Q: The target is a DUF4878 domain-containing protein from Carbonactinospora thermoautotrophica.

Target sequence: MFRGGRQAVTLAVCGLAVAACGGAPGEAKGEKGVRDAVTAFARALVDDDPKAACDQLTDNAKRNAMATFHADTCEKAMERLAASLHDSTRKQAEDVPIAQVKIDGGNASVVFATKFIGEQDFDLKRVDGRWLLDDID

Starting nanobody, numbered sequentially along the chain: DVQLVESGGGLVQPGGSLRLSCAASESYFPGKSAAWYRQGPGEQRELVAVITSDGYTKYADSVKGRFTISRDNAKNMVYLLMSNLRPEDTAVYYCNRGSRGPWGQGTQVTVSS

Predicted complex (target, then binder):
Amino acid sequence: MFRGGRQAVTLAVCGLAVAACGGAPGEAKGEKGVRDAVTAFARALVDDDPKAACDQLTDNAKRNAMATFHADTCEKAMERLAASLHDSTRKQAEDVPIAQVKIDGGNASVVFATKFIGEQDFDLKRVDGRWLLDDID
Amino acid sequence: DVQLVESGGGLVQPGGSLRLSCAASESYFPGKSAAWYRQGPGEQRELVAVITSDGYTKYADSVKGRFTISRDNAKNMVYLLMSNLRPEDTAVYYCNRGSRGPWGQGTQVTVSS
Repeated sequence: MFRGGRQAVTLAVCGLAVAACGGAPGEAKGEKGVRDAVTAFARALVDDDPKAACDQLTDNAKRNAMATFHADTCEKAMERLAASLHDSTRKQAEDVPIAQVKIDGGNASVVFATKFIGEQDFDLKRVDGRWLLDDID
Repeated sequence: DVQLVESGGGLVQPGGSLRLSCAASESYFPGKSAAWYRQGPGEQRELVAVITSDGYTKYADSVKGRFTISRDNAKNMVYLLMSNLRPEDTAVYYCNRGSRGPWGQGTQVTVSS
């Protein structure tokens, strides 16, 4: 199995325990996909998994995070973000306080019941069949 | 699976210093963030300091300016230099990666006059 053409993009076949190719967070189209993307990002930060956190970001969000944290890779930026979280925010990541999800075509926003990572909301975009976080400032 | 061994604790007077060490079985810390936590009597475990894989550090407000976290990736070791110790620093200190277990036995620090 491989990915080189348009037909290969329609099917991702991976081992169960090694990869989440068919179950990547954010693949569901509706609100579930948006919630899954935000939740996966939050959990990756507190689980010390910066690679998984970066996998949930658009290229724009990666560049912004790298600039904000003065890091030369997204993974280093995510480590620094995680290191900057207060204990209360770390506990919130176990049950992210999403109050509302709004979807408009390929754009979405999540409004939090209480500020999460210092923000009242996150913006997402649907990119290549996945909801990704595009603005988390 | 991984075994974490904290050491370097003890009884010290206010204003004193201690250096804690954390050893982990094999490649537990290289490439990952490492952290020190503490748990006082009847309290929840709280984050004290974090050091990223490339050396960026962050401290709880209560210890900022008094504690220094460091790491030696070649030795798979993490350290906490504690200076100007206060009675409220009395706790069992634990090391780990990020915010999750497994946990070692910890090392007791007691600051008492």

A: All structures and binding outcomes here come from computer prediction, not measurement.

Q: The first round is G31T, in the binder's CDR1, where the glycine only grazes target E79. Would it strengthen the grip?

A: No, the predicted grip weakens, and no reliable binding pose emerges. The loop may accommodate a branched side chain poorly here, though the contacts give no explanation. The starting design remains the baseline.

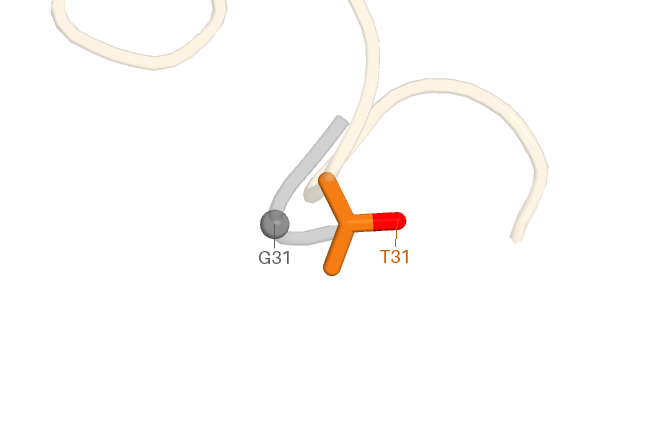
G31T, with no target residue near enough to draw; close-ups show old side chains in gray, new ones in orange and target residues in blue. In every panel, a dashed line is a polar contact in that particular model; the text follows the consensus of the predictions, so the two can differ.

Q: Binder T52, in CDR2, rests against target E79 and R80, while G98, in CDR3, has no lasting contact. What would you expect from T52Y+G98S?

A: Expect weaker binding, with the pose left uncertain. Tyrosine may be too large for threonine's place against the target helix, but the two changes cannot be judged separately.

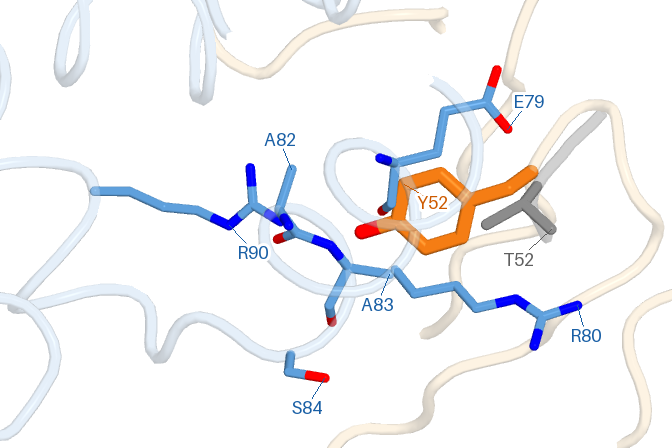
T52Y, overlaid on the baseline pose, near target E79, R80, A83 and S84.

Q: In CDR3, binder R97 brushes target D48, and R100 forms a salt bridge with target D47. Is R97Y+R100T neutral?

A: No, it is predicted to be detrimental, and the binder finds no convincing placement. Removing two positive charges near two aspartates plausibly costs attraction.

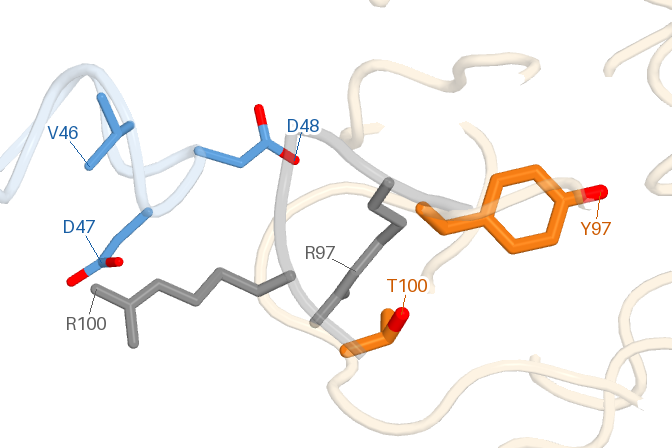
R97Y+R100T, overlaid on the baseline pose, near target V46, D47 and D48.

Q: Would R97Y alone, replacing only the arginine that brushes target D48, strengthen binding?

A: No, modelled binding weakens, again without a dependable pose. Despite its light contact, R97 may supply useful charge or support the loop's shape.

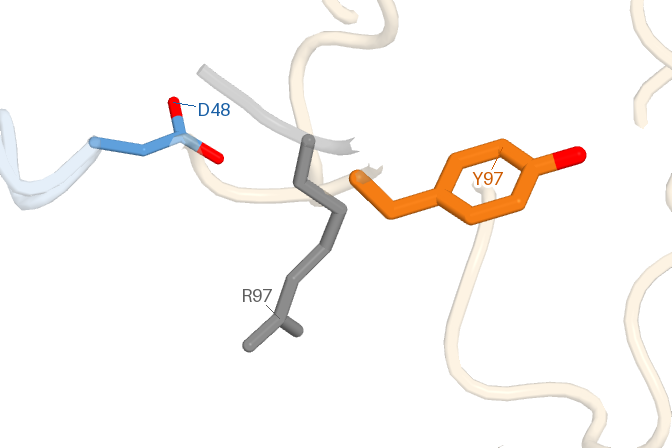
R97Y, overlaid on the baseline pose, beside target D48.

Q: Binder S99, in CDR3, lightly touches target V46 and R90. What would you expect from S99G?

A: Expect roughly unchanged binding. Glycine keeps both faint contacts, although binder D54 slips off target K76. The serine side chain seems to contribute little, and the baseline stays.

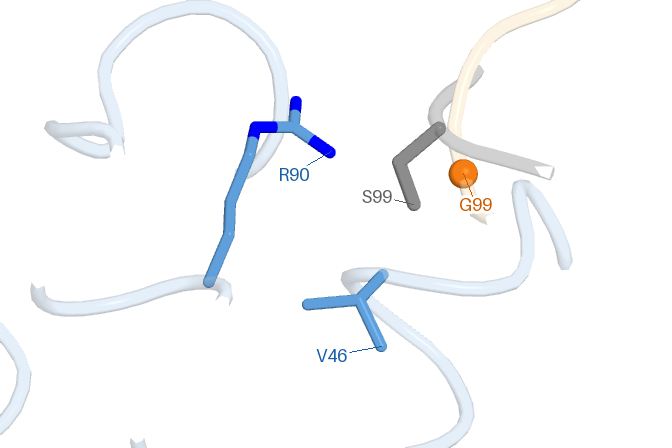
S99G near target V46 and R90.

Q: Binder D54, in CDR2, lies against target K76 and forms a salt bridge with R80, close to the like-charged E79. Is D54E neutral?

A: No, the prediction is detrimental, with no settled pose. The charge is the same, so reach probably matters: an extra carbon could misalign the salt bridge or bring the acid nearer E79.

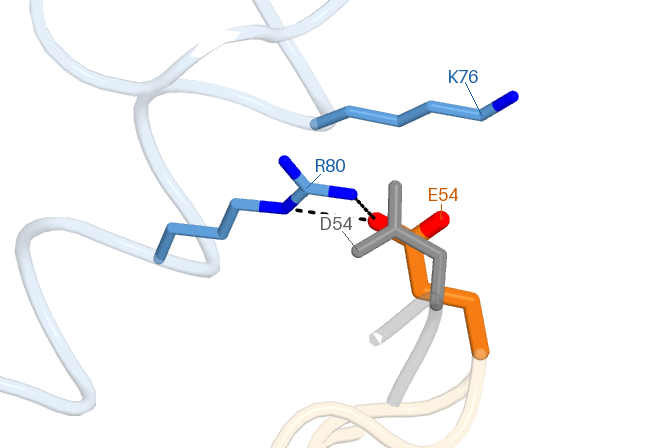
D54E near target K76 and R80.

Q: Binder Y56, also in CDR2, leans on target R80. Would Y56H tighten the grip?

A: No, the computed grip loosens and the placement becomes doubtful. Histidine's smaller, more polar ring probably makes a poorer partner for arginine.

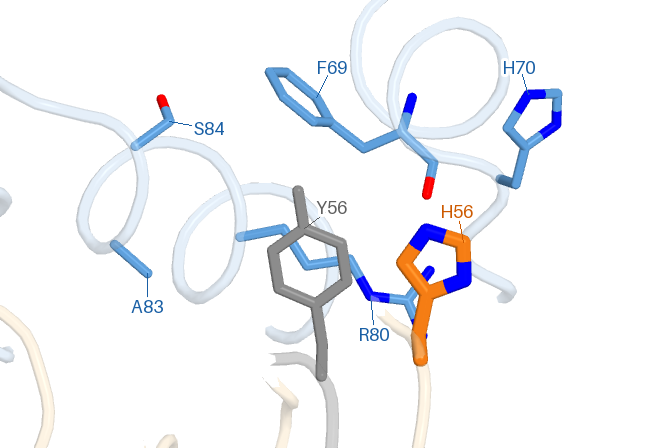
Y56H with target F69, H70, R80, A83 and S84.

Q: Binder S53, in CDR2, hydrogen-bonds to target E79 through both backbone and side chain, while S99 grazes V46 and R90. What would you expect from S53G+S99G?

A: Weaker binding is likely, and no trustworthy pose appears. S99G alone is about neutral, so suspicion falls on S53G, which removes the hydroxyl that bonds to E79 and may loosen the loop.

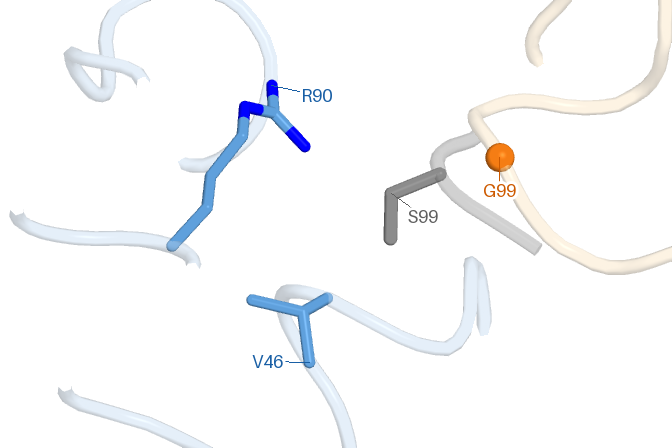
S99G, overlaid on the baseline pose, near target V46 and R90.

Q: Binder S33, in CDR1, sits just within reach of target D48 and E79. Is S33D neutral?

A: No, it is predicted to hurt, leaving the pose unresolved. An acid placed between two target acids probably meets repulsion.

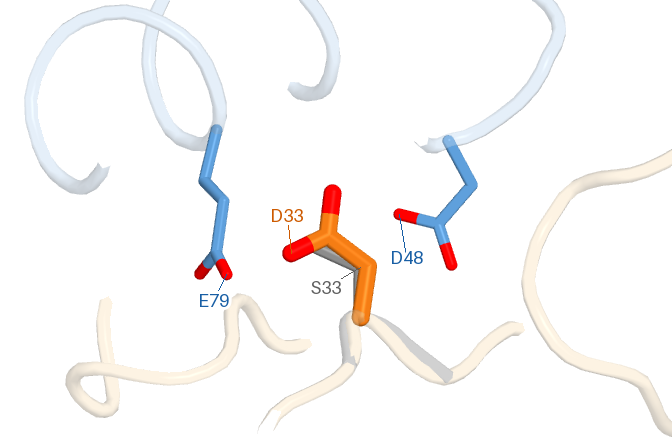
S33D, overlaid on the baseline pose, near target D48 and E79.

Q: Binder G98 has no consistent contact, and S99 only skims target V46 and R90. Would G98I+S99V strengthen binding?

A: Yes, predicted binding strengthens, and this becomes the baseline. The pose shifts, with I98 nestling against target D48 and R90, and V99 against D47 and D48. Binder S33 gains a backbone hydrogen bond to D48, while R100 loses its salt bridge with D47. Even charged side chains have carbon stretches, and the added hydrophobic contact seems to outweigh that loss. Neither change can take the credit alone.

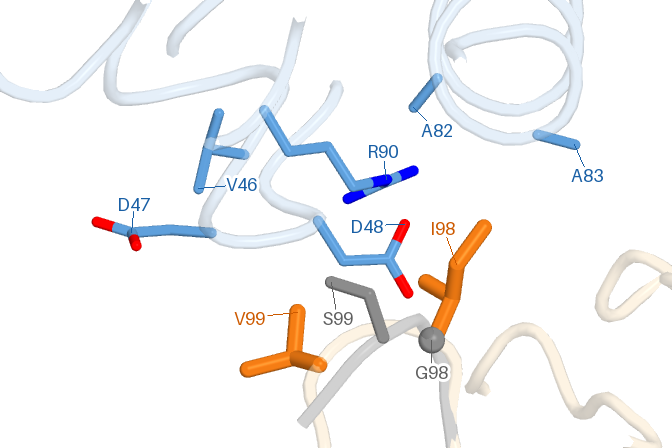
G98I+S99V, with the old binder overlaid on the new pose, near target D47, D48, A82 and R90.

Q: Binder K58, in CDR2, now just brushes target A83 and S84, and I98 presses on D48 and R90. What would you expect from K58G+I98D?

A: Expect much weaker binding, with no credible pose. Aspartate replaces a hydrophobic contact with negative charge beside D48, a plausible cause, though losing the lysine may also contribute.

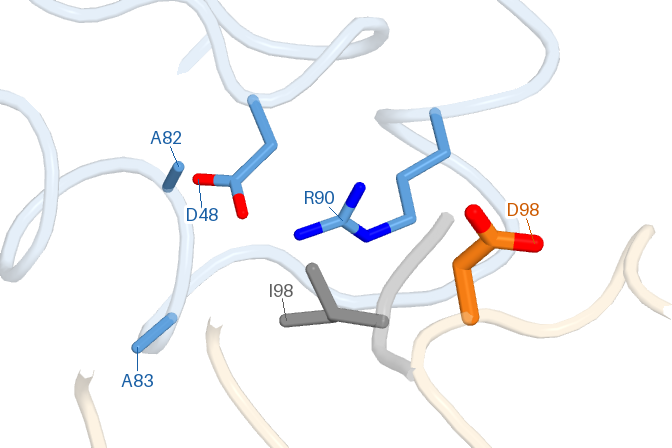
I98D, overlaid on the baseline pose, near target D48, A82, A83 and R90.

Q: Binder Y56 still rests on target R80. Is Y56G neutral?

A: No, it is predicted to be highly detrimental, and the pose becomes unreliable. Glycine leaves nothing to cover the arginine, which suggests that the ring is an important anchor.

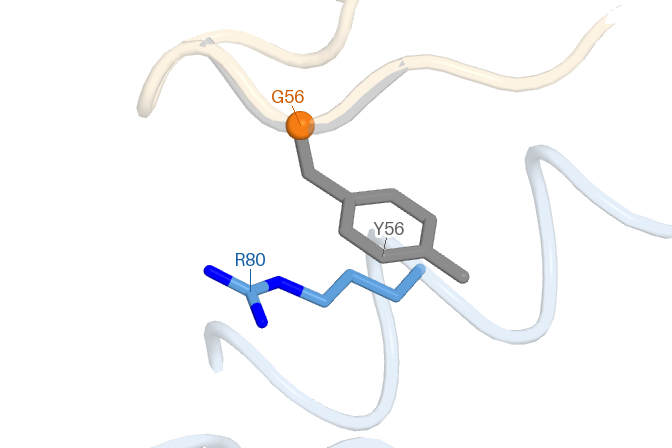
Y56G, overlaid on the baseline pose, beside target R80.

Q: Would Y56W, replacing that same tyrosine against target R80, strengthen the grip?

A: Yes, the modelled grip strengthens, and W56 joins the baseline. Its partner is still R80. Tryptophan's broad, electron-rich face probably suits the flat, positive end of arginine, which fits the poorer showing of histidine and glycine.

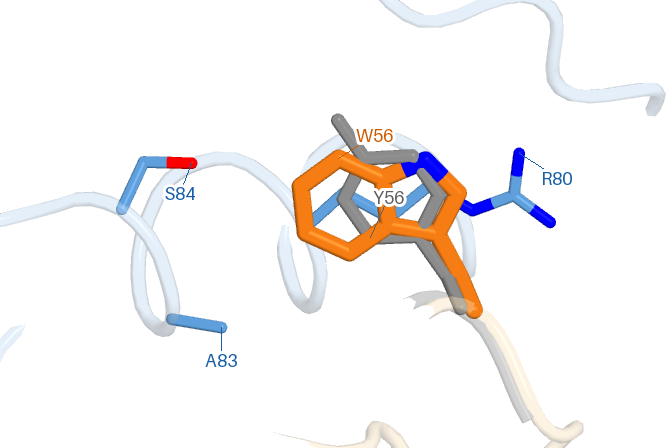
Y56W with target R80, A83 and S84.

Q: In this baseline, binder I98 sits against target D48 and A82. What would you expect from I98Y?

A: Expect weaker binding, so isoleucine stays. Tyrosine contacts target A82, A83 and R90 but gives up D48. A compact, branched side chain apparently fits better than a long ring.

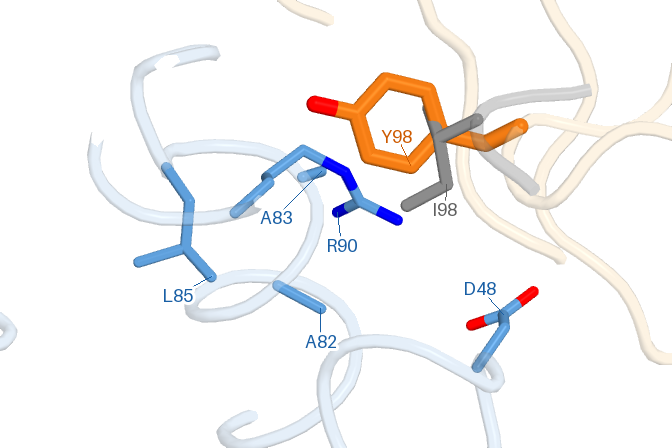
I98Y among target D48, A82, A83, L85 and R90.

Q: Binder S33 now makes backbone hydrogen bonds to target D48 and E79, plus a side-chain bond to E79. Is S33V neutral?

A: No, it is predicted to be beneficial, and it enters the baseline. Valine keeps the backbone bond to D48, loses the bonds to E79, and fits against D48, E79 and A83. Filling this space without adding negative charge seems worth more than the lost bonds.

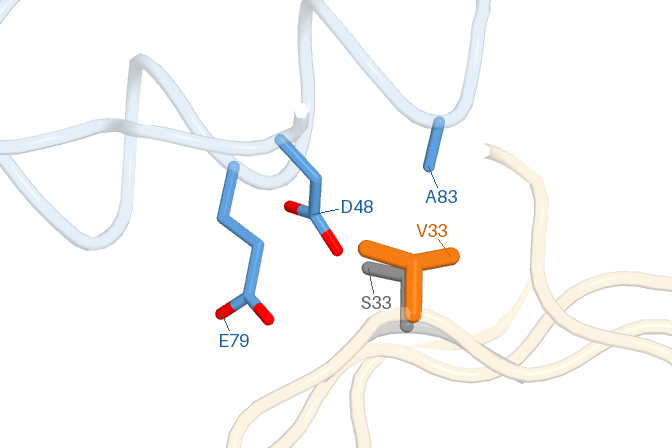
S33V among target D48, E79 and A83.

Q: Binder G31 has only a glancing contact with target E79. Would G31L strengthen binding?

A: No, computed binding weakens sharply. Leucine merely grazes target D48. Binder K32 gains contact with D48, V99 reaches V46, and R100 recovers its salt bridge with D47, but V33 loses its snug fit on D48 and K58 leaves S84. Leucine may disturb how the binder sits, although these mixed shifts hardly explain so large a drop.

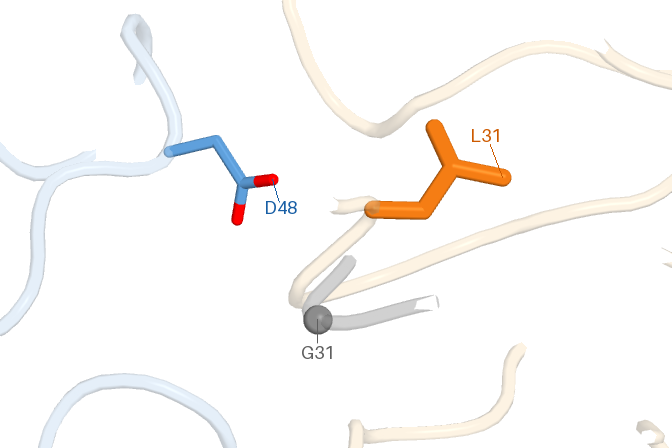
G31L beside target D48.

Q: Binder T52 still lies against target E79 and R80. What would you expect from T52W?

A: Expect far weaker binding, with no clear pose. As with tyrosine earlier, a large ring probably cannot fit so close to the helix.

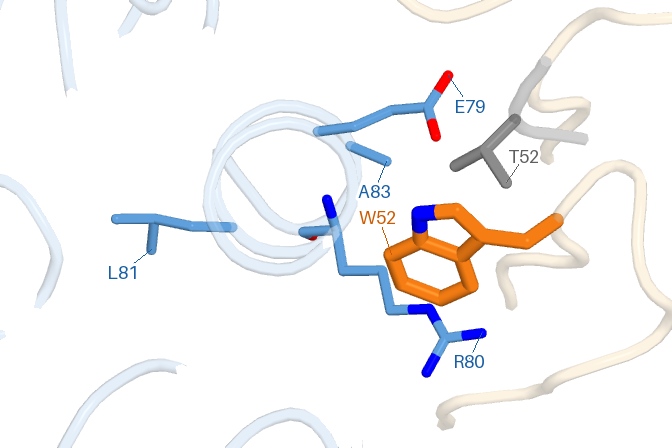
T52W with target E79, R80, L81 and A83.

Q: Is G31D neutral, given the glycine's faint contact with target E79?

A: Yes, it is about neutral in the prediction, and the baseline keeps glycine. Aspartate skims target D48 and E79, and binder R100 gains a salt bridge with target D87. Glycine is therefore not essential, but the contacts leave it unclear why aspartate is tolerated when threonine and leucine are not.

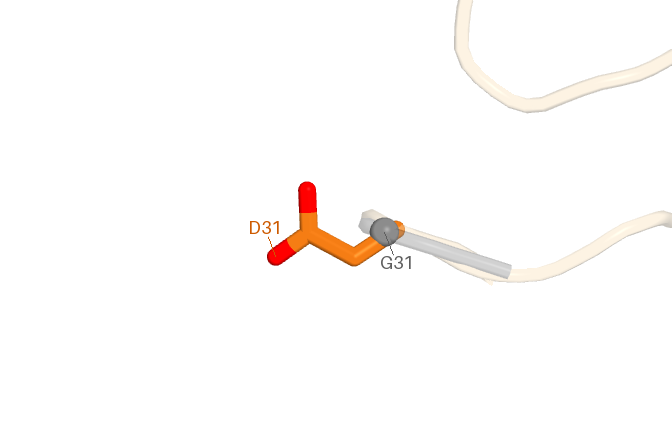
G31D, with no target residue near enough to draw.

Q: Which design is best overall?

A: The one carrying S33V+Y56W+G98I+S99V. It is predicted to bind far better than the starting nanobody, with a confidently modelled interface.

Final sequence: DVQLVESGGGLVQPGGSLRLSCAASESYFPGKVAAWYRQGPGEQRELVAVITSDGWTKYADSVKGRFTISRDNAKNMVYLLMSNLRPEDTAVYYCNRIVRGPWGQGTQVTVSS

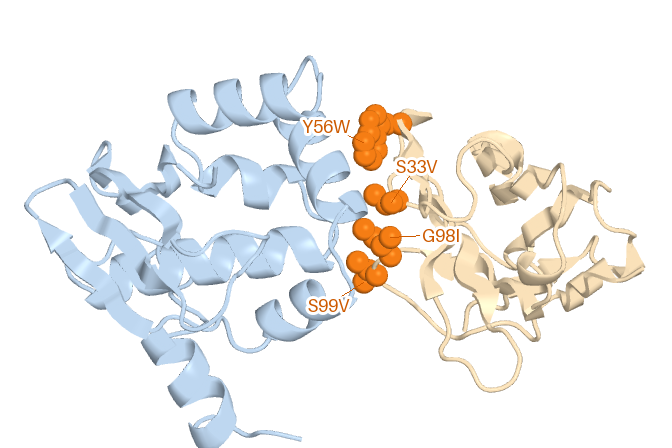
The whole final complex, with the target pale blue, the binder pale orange and side chains that differ from the start as orange spheres.

Q: What does this target want from a binder?

A: The predictions favor close-fitting side chains across a charged, mostly helical surface. Around target E79 and R80, they favor a small residue at binder position 52, serine at 53 to hydrogen-bond with E79, a short acid at 54 to pair with R80, and a broad aromatic at 56, with tryptophan the best of those tried. Binder V50 and K58 add contacts with target A83 and S84, respectively.

Around target D48, they favor branched hydrophobic residues: binder V33 bridging to E79 and A83, I98 reaching A82 and R90, and V99 covering D47. Binder R97 is worth keeping, whereas the salt bridge from R100 to D47 appears dispensable.

They disfavor large rings at binder positions 52 and 98, smaller residues at 56, glycine at 53, a longer acid at 54, threonine or leucine at 31, and aspartate at 33 and probably 98.